User: The target, a BTB domain-containing protein from Spiruromorpha, is: MLEGIFKEKCSLPTDQMLVVDTEDRIIFPHITDEDMKCLLTYLYTGQVVLPEFDGFARVGRVLSLLVDREQLKDIFKEWQKMIVSNLLKVEKENDSDKIVDACLKALLSVFSAPYGALPCAKRMSVSMLADQVHPFLVAFLFATEF

The starting minibinder is: MSSLEEFLEAIKNGEFSAAEDLGEVILEAIMTYIRVKKRMLEIAEEIKSSGLSEEEKEERMFEEFLKLFEENGIEVTEEDKEKLRKKIRKAVRR

Structure prediction before any mutation:
């Protein structure tokens, strides 16, 4: 049951699908120990802990298969609050390089989540990045090796 | 550096619809970056392979890069110009 659901809903490569062993345990391939701590913390406490950058995508996709849609909305609302809070903090530092880096990381989180799950984080990171487009261009062009 | 490279890779891999999700301002900036970077590399290669002296290569490359940036609406500060001169000097004298 869970194996078939994961294969149909995730659209993940087969080698990334969860495997149910003969003891009815769910095996989460490609989930790190830190990702698992984030999953268990949420399941036991309801608190969203910010994982490493690429772990957010893996944790979010697994949760989308294990919890119902209303609970999933609450999870992404909390992740979005953490992203937005970080963007506001970085904006106050008024450092263009840090602002660009934070916006790109936030957008990568938005890319990793289901479509439409992080709308405020998306809008804020796009708006802040658009305000920094000039320093962004200059910084990356000057990093060019010639 | 890794953040921009990861971001561009995600767009290239179709993980995001750049026009719908990023808007025209950011999409245009990405296209400008790709276009200007390509031209910078072409200009640098042409000037480095010329018969000009090192001083002439440095000045010509600086002039051509500033012209390229202006044509593409990229404004640079005097501080940025100094960073660019130093980078050009290293590239020519390498």
């Amino acid at each position: 049951m869970l194996e078939g659901i994961f294969k149909e809903k995730c659209s993940l490569p087969t080698d990334q699908m969860l495997v149910v062993d003969t003891e009815d345990r769910i095996i989460f391939p490609h989930i790190t120990d830190e990702d698992m701590k984030c999953l268990l913390t949420y399941l036991y406490t309801g608190q969203v802990v910010l994982p490493e950058f690429d772990g957010f995508a893996r944790v979010g996709r697994v949760l989308s298969l294990l919890v119902d849609r209303e609970q999933l909305k609450d999870i992404f609302k909390e992740w979005q609050k953490m992203i937005v809070s970080n963007l506001l903090k970085v904006e106050k530092e008024n450092d263009s390089d840090k602002i660009v880096d934070a916006c790109l990381k936030a957008l990568l989180s938005v890319f990793s989540a289901p479509y439409g799950a992080l709308p405020c984080a998306k809008r804020m990171s796009v708006s802040m990045l658009a305000d920094q487009v000039h320093p962004f261009l200059v910084a990356f062009l000057f990093a060019t090796e010639f | 550096m890794s953040s921009l490279e990861e971001f561009l890779e995600a767009i290239k891999n179709g993980e995001f619809s750049a026009a719908e999700d990023l808007g025209e301002v950011i999409l245009e900036a990405i296209m400008t970056y790709i276009r200007v970077k390509k031209r910078m590399l072409e200009i640098a290669e042409e000037i480095k392979s010329s018969g000009l002296s090192e001083e002439e290569k440095e000045e010509r490359m600086f002039e051509e890069f500033l012209k390229l940036f202006e044509e593409n609406g990229i404004e640079v500060t005097e501080e940025d110009k100094e960073k660019l001169r130093k980078k050009i000097r290293k590239a020519v004298r390498r």

Where is the site?

Model: It spans mostly helical target residues between D101 and the final F146, plus loop residues such as F53. Every structure and outcome here is computed, not measured.

User: Gain, loss or no change from binder edits V36L, M40V and A44V?

Model: A predicted loss. V40 still touches target F146 but, being shorter than methionine, misses target L141. L36 and V44 keep their partners, while binder K48 and M61 lose F146. The starting design remains the current lead.

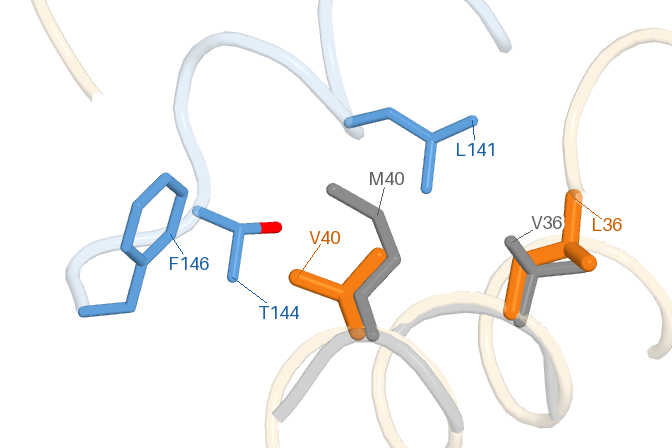
M40V and V36L by target L141, T144 and F146, with old side chains gray, new ones orange and target residues blue. The close-ups each come from a single predicted structure, whose polar contacts are dashed; the description keeps to bonds found in a majority of the models.

User: Is the E6L, E15V mutant stronger, weaker or unchanged?

Model: Predicted stronger, so both edits carry forward. In helix 1, L6 keeps target L108 and adds F53, hydrophobic partners that plausibly suit leucine better than glutamate. Loop position 15 only grazes target F111 either way.

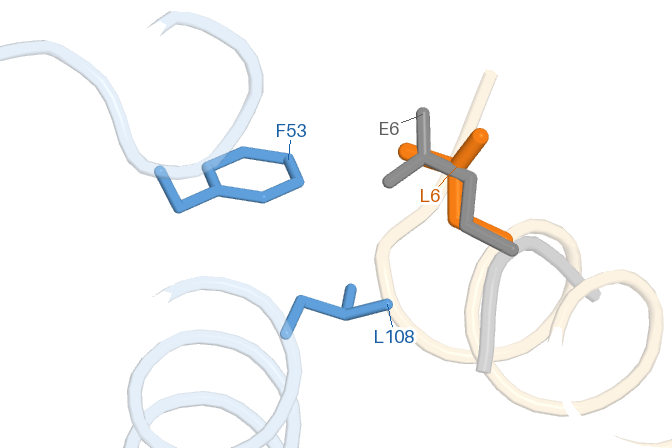
E6L beside target F53 and L108.

User: With F7Y, M40Y and G73N, does the binder hold on as well?

Model: No, it is predicted to hold far less well, with no reliable placement. F7 had nestled among target L104, L107, F136 and F140, and M40 against L141 and F146. Tyrosine's hydroxyl may suit neither greasy spot. G73 had no lasting contact.

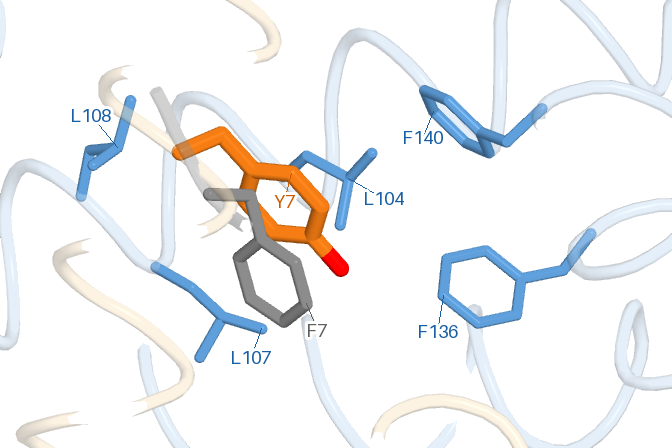
F7Y among target L104, L107, L108, F136 and F140.

User: Are F16I, K37R and A91S an upgrade?

Model: Yes, a predicted upgrade, and this mutant becomes the current lead. S91 adds a hydrogen bond to target F146's backbone, which alanine's side chain cannot make, though binder K48 and R94 lose theirs. I16 keeps target F111, and R37 only brushes T144 and L141. No edit can be credited alone.

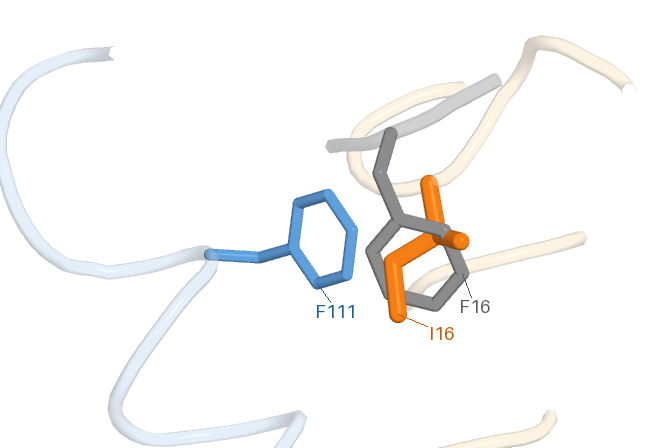
F16I beside target F111.

User: Is binding lower or higher after T32Y and L41Y?

Model: Far lower in the prediction, which finds no convincing arrangement. These helix 3 positions had rested on target L137 and F146, respectively. Either tyrosine might add awkward bulk or bury a polar group.

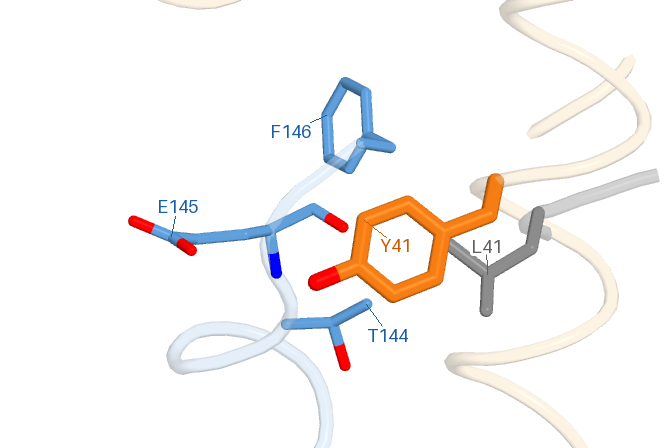
L41Y, overlaid on the current lead's pose, near target T144, E145 and F146.

User: How would a mutant carrying F7W, D21M and V36F fare?

Model: Likely far worse, with no dependable modelled pose. Methionine cannot keep D21's salt bridge to target K122. The larger rings may also crowd F7's place by target L104, L107 and F136, and V36's by L141.

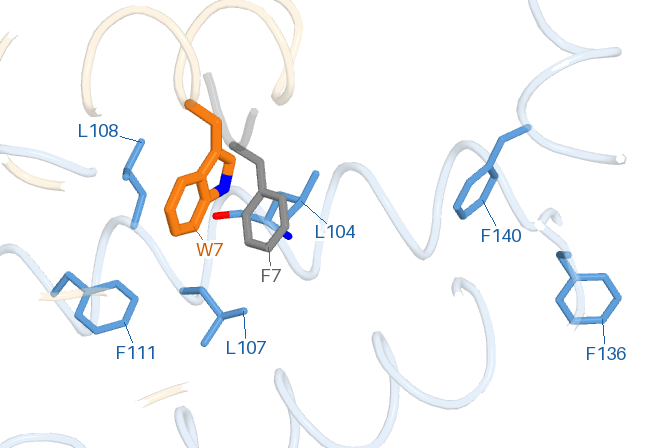
F7W among target L104, L107, L108, F111, F136 and F140.

User: Gain, loss or no change from F69Q and I74L?

Model: A large predicted loss. Loop residue L74 keeps target L137 but loses L141, and polar Q69 gives up a faint touch on target F142. Weaker hydrophobic cover here may contribute.

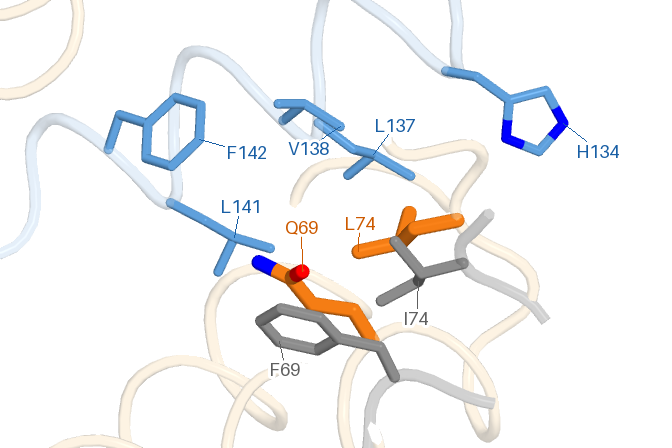
I74L and F69Q near target H134, L137, V138, L141 and F142.

User: Where do L4R, R37W and E75L belong: stronger, weaker or unchanged?

Model: Predicted much weaker, with no trustworthy pose. L4 had lain against target L104, A139 and F140, probably a poor home for a charge. R37 had only marginal contacts, and E75 bonded to target H134 through its own backbone.

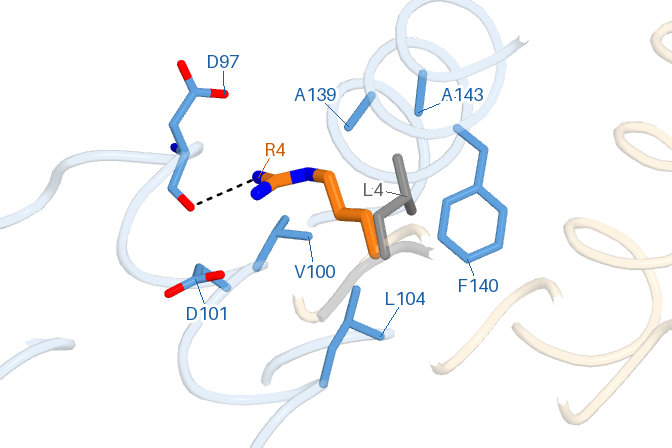
L4R near target D97, V100, D101, L104, A139, F140 and A143.

User: Does the M40H, L41V, K87P mutant keep its grip?

Model: No, its predicted grip is far weaker. H40 and P87 still touch target F146, but V41 loses it. P87 also lacks lysine's hydrogen bonds to the backbone of target F142 and T144, and may distort helix 5.

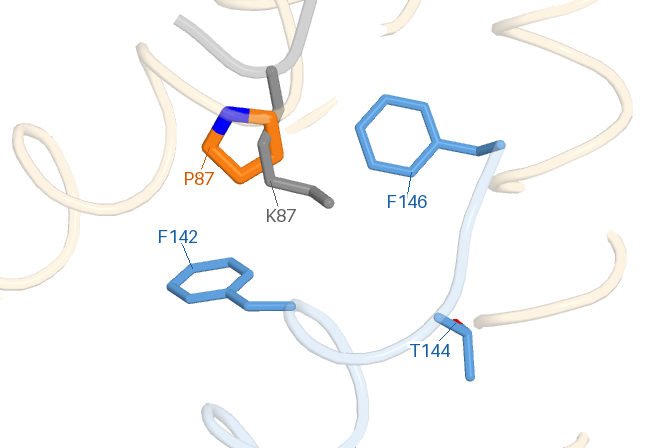
K87P beside target F142, T144 and F146.

User: Do N13P, V15M and E75H improve on the current lead?

Model: No, they are a predicted downgrade. H75 keeps the backbone bond to target H134, and position 13 stays off the interface. M15 and binder I16 lose target F111, though binder I11 and L22 gain it, so the cause is unclear.

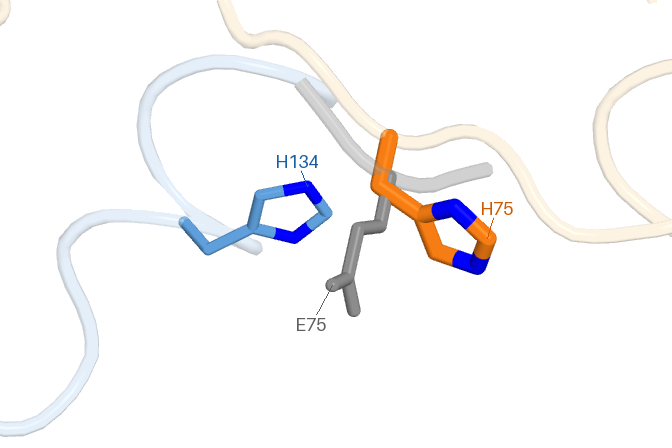
E75H beside target H134.

User: Lower or higher binding after L4I and V25T?

Model: Neither; predicted binding is essentially the same, and the current lead stays. I4 loses target L104 but remains a hydrophobic partner for A139 and F140. T25, shaped like valine, keeps target A130 and V133.

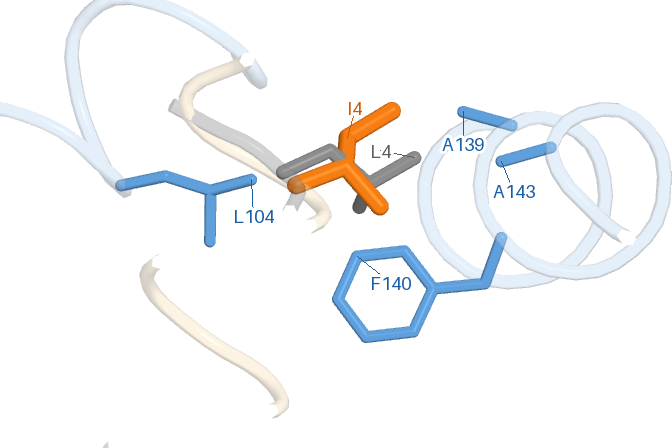
L4I near target L104, A139, F140 and A143.

User: How would the binder fare with S3Q and Y33F?

Model: It is predicted to fare far worse. Yet Q3 keeps target F53, K105 and the hydrogen bond to D101, while F33 keeps F140 and L141. The contacts don't explain the drop.

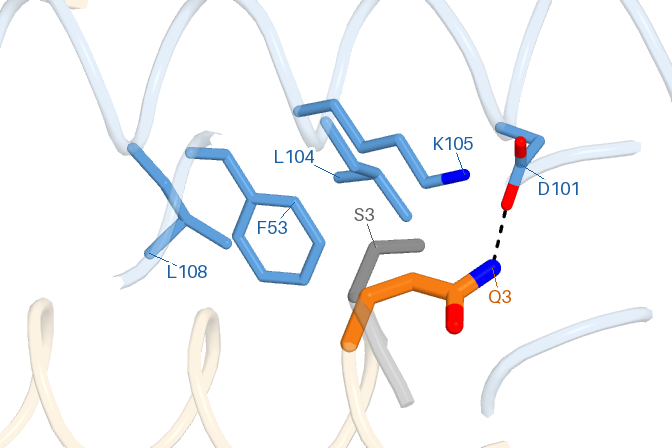
S3Q near target F53, D101, L104, K105 and L108.

User: Gain, loss or no change from L41F, A44P and E75I?

Model: No real predicted change, so none is kept. F41 extends from target F146 to T144 and E145, so a ring can fit there. P44 keeps F146, though binder M61 loses it. I75 retains the bond to target H134, which needs only its backbone.

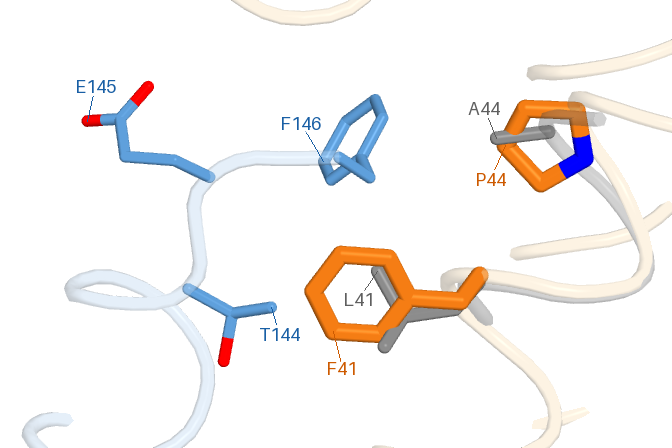
L41F and A44P near target T144, E145 and F146.

User: Is the L6E, R37K, F69M mutant stronger, weaker or unchanged?

Model: Predicted weaker. E6 still touches target F53 and L108 but brings a negative charge near target D54. Repulsion would fit the earlier gain with E6L, although neither mutant isolates it. K37 regains target T144, M69's contacts remain faint, and binder I74 loses L141.

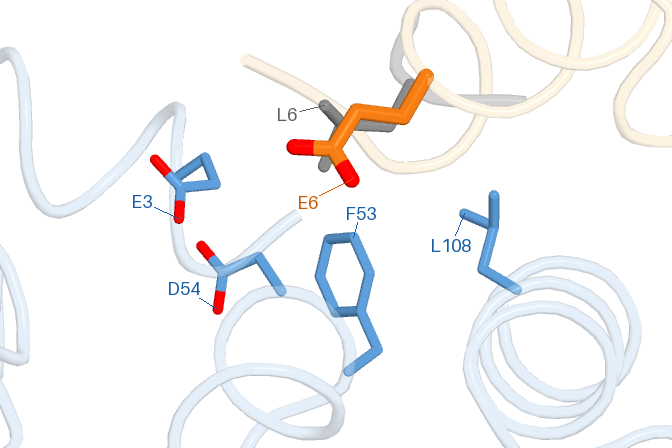
L6E near target E3, F53, D54 and L108.

User: Does the binder hold on as well with A19K, V25P and V76L?

Model: Yes, and the prediction has it even better, making this the current lead. Loop residue L76 reaches target V138 and F142, which the shorter valine missed, plausibly extending the hydrophobic interface. P25 loses target A130 and only skims V133, while position 19 stays clear.

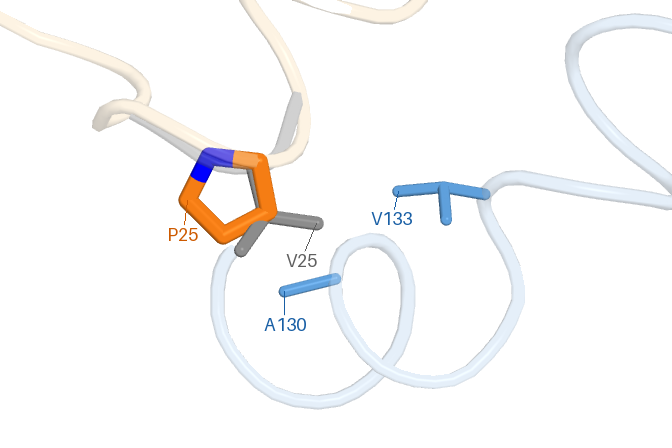
V25P beside target A130 and V133.

User: Are Y33F and D80E an upgrade?

Model: No, a predicted sideways move, so neither is kept. F33 retains target F140 and L141. E80 keeps target F142, adds V138 and hydrogen-bonds to H134, but binder E75 loses H134 and L76 loses V138, perhaps cancelling the benefit. Y33F's tolerance here casts suspicion on S3Q for the earlier drop, though the backgrounds differ.

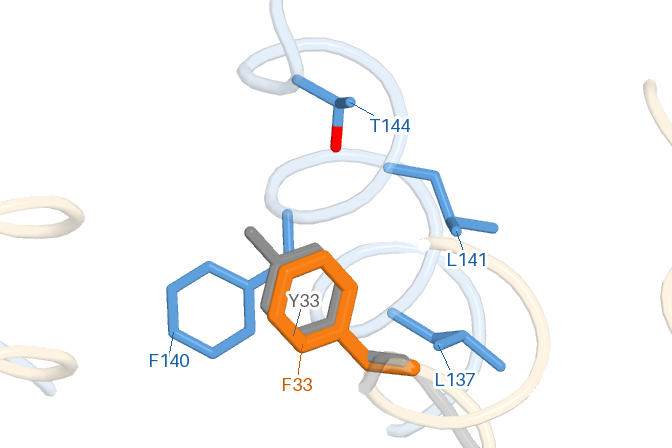
Y33F near target L137, F140, L141 and T144.

User: Which design is best overall?

Model: The one carrying E6L, E15V, F16I, A19K, V25P, K37R, V76L and A91S, predicted to bind far better than the start, with a confidently modelled interface.

Its sequence is: MSSLELFLEAIKNGVISAKEDLGEPILEAIMTYIRVRKRMLEIAEEIKSSGLSEEEKEERMFEEFLKLFEENGIELTEEDKEKLRKKIRKSVRR

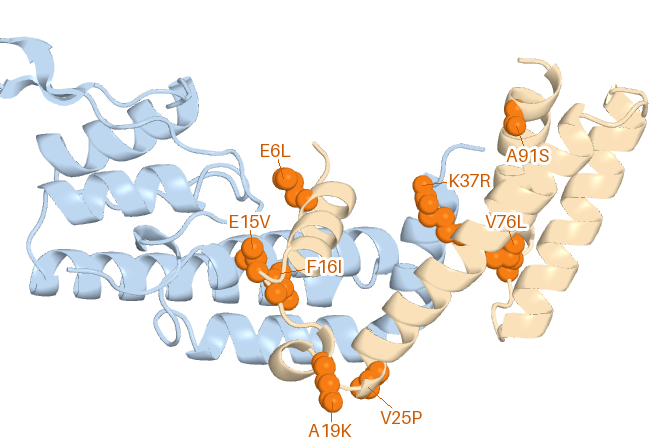
The final complex, with the target pale blue, the binder pale orange and changed side chains as orange spheres.

User: What does this target want from a binder?

Model: The predictions favor well-fitted hydrophobic side chains, though combined edits leave individual roles inferred. Binder position 4 suits leucine or isoleucine against target A139 and F140, position 6 leucine against F53 and L108, and position 7 phenylalanine among L104, L107, F136 and F140. Binder Y33, V36, I74 and L76 cover the target's L137–F142 stretch. Binder M40, L41, A44 and their neighbours surround target F146.

The favored polar links join binder S3 to target D101, D21 to K122, and K87 and S91 to the backbone of target F142 and F146, respectively.

The predictions argue against an acid at binder position 6, arginine at 4, larger residues at 3, 7, 32 or 36, proline at 87, and the tested replacements for M40, F69 and I74, all of which appear only in mutants predicted to bind less well.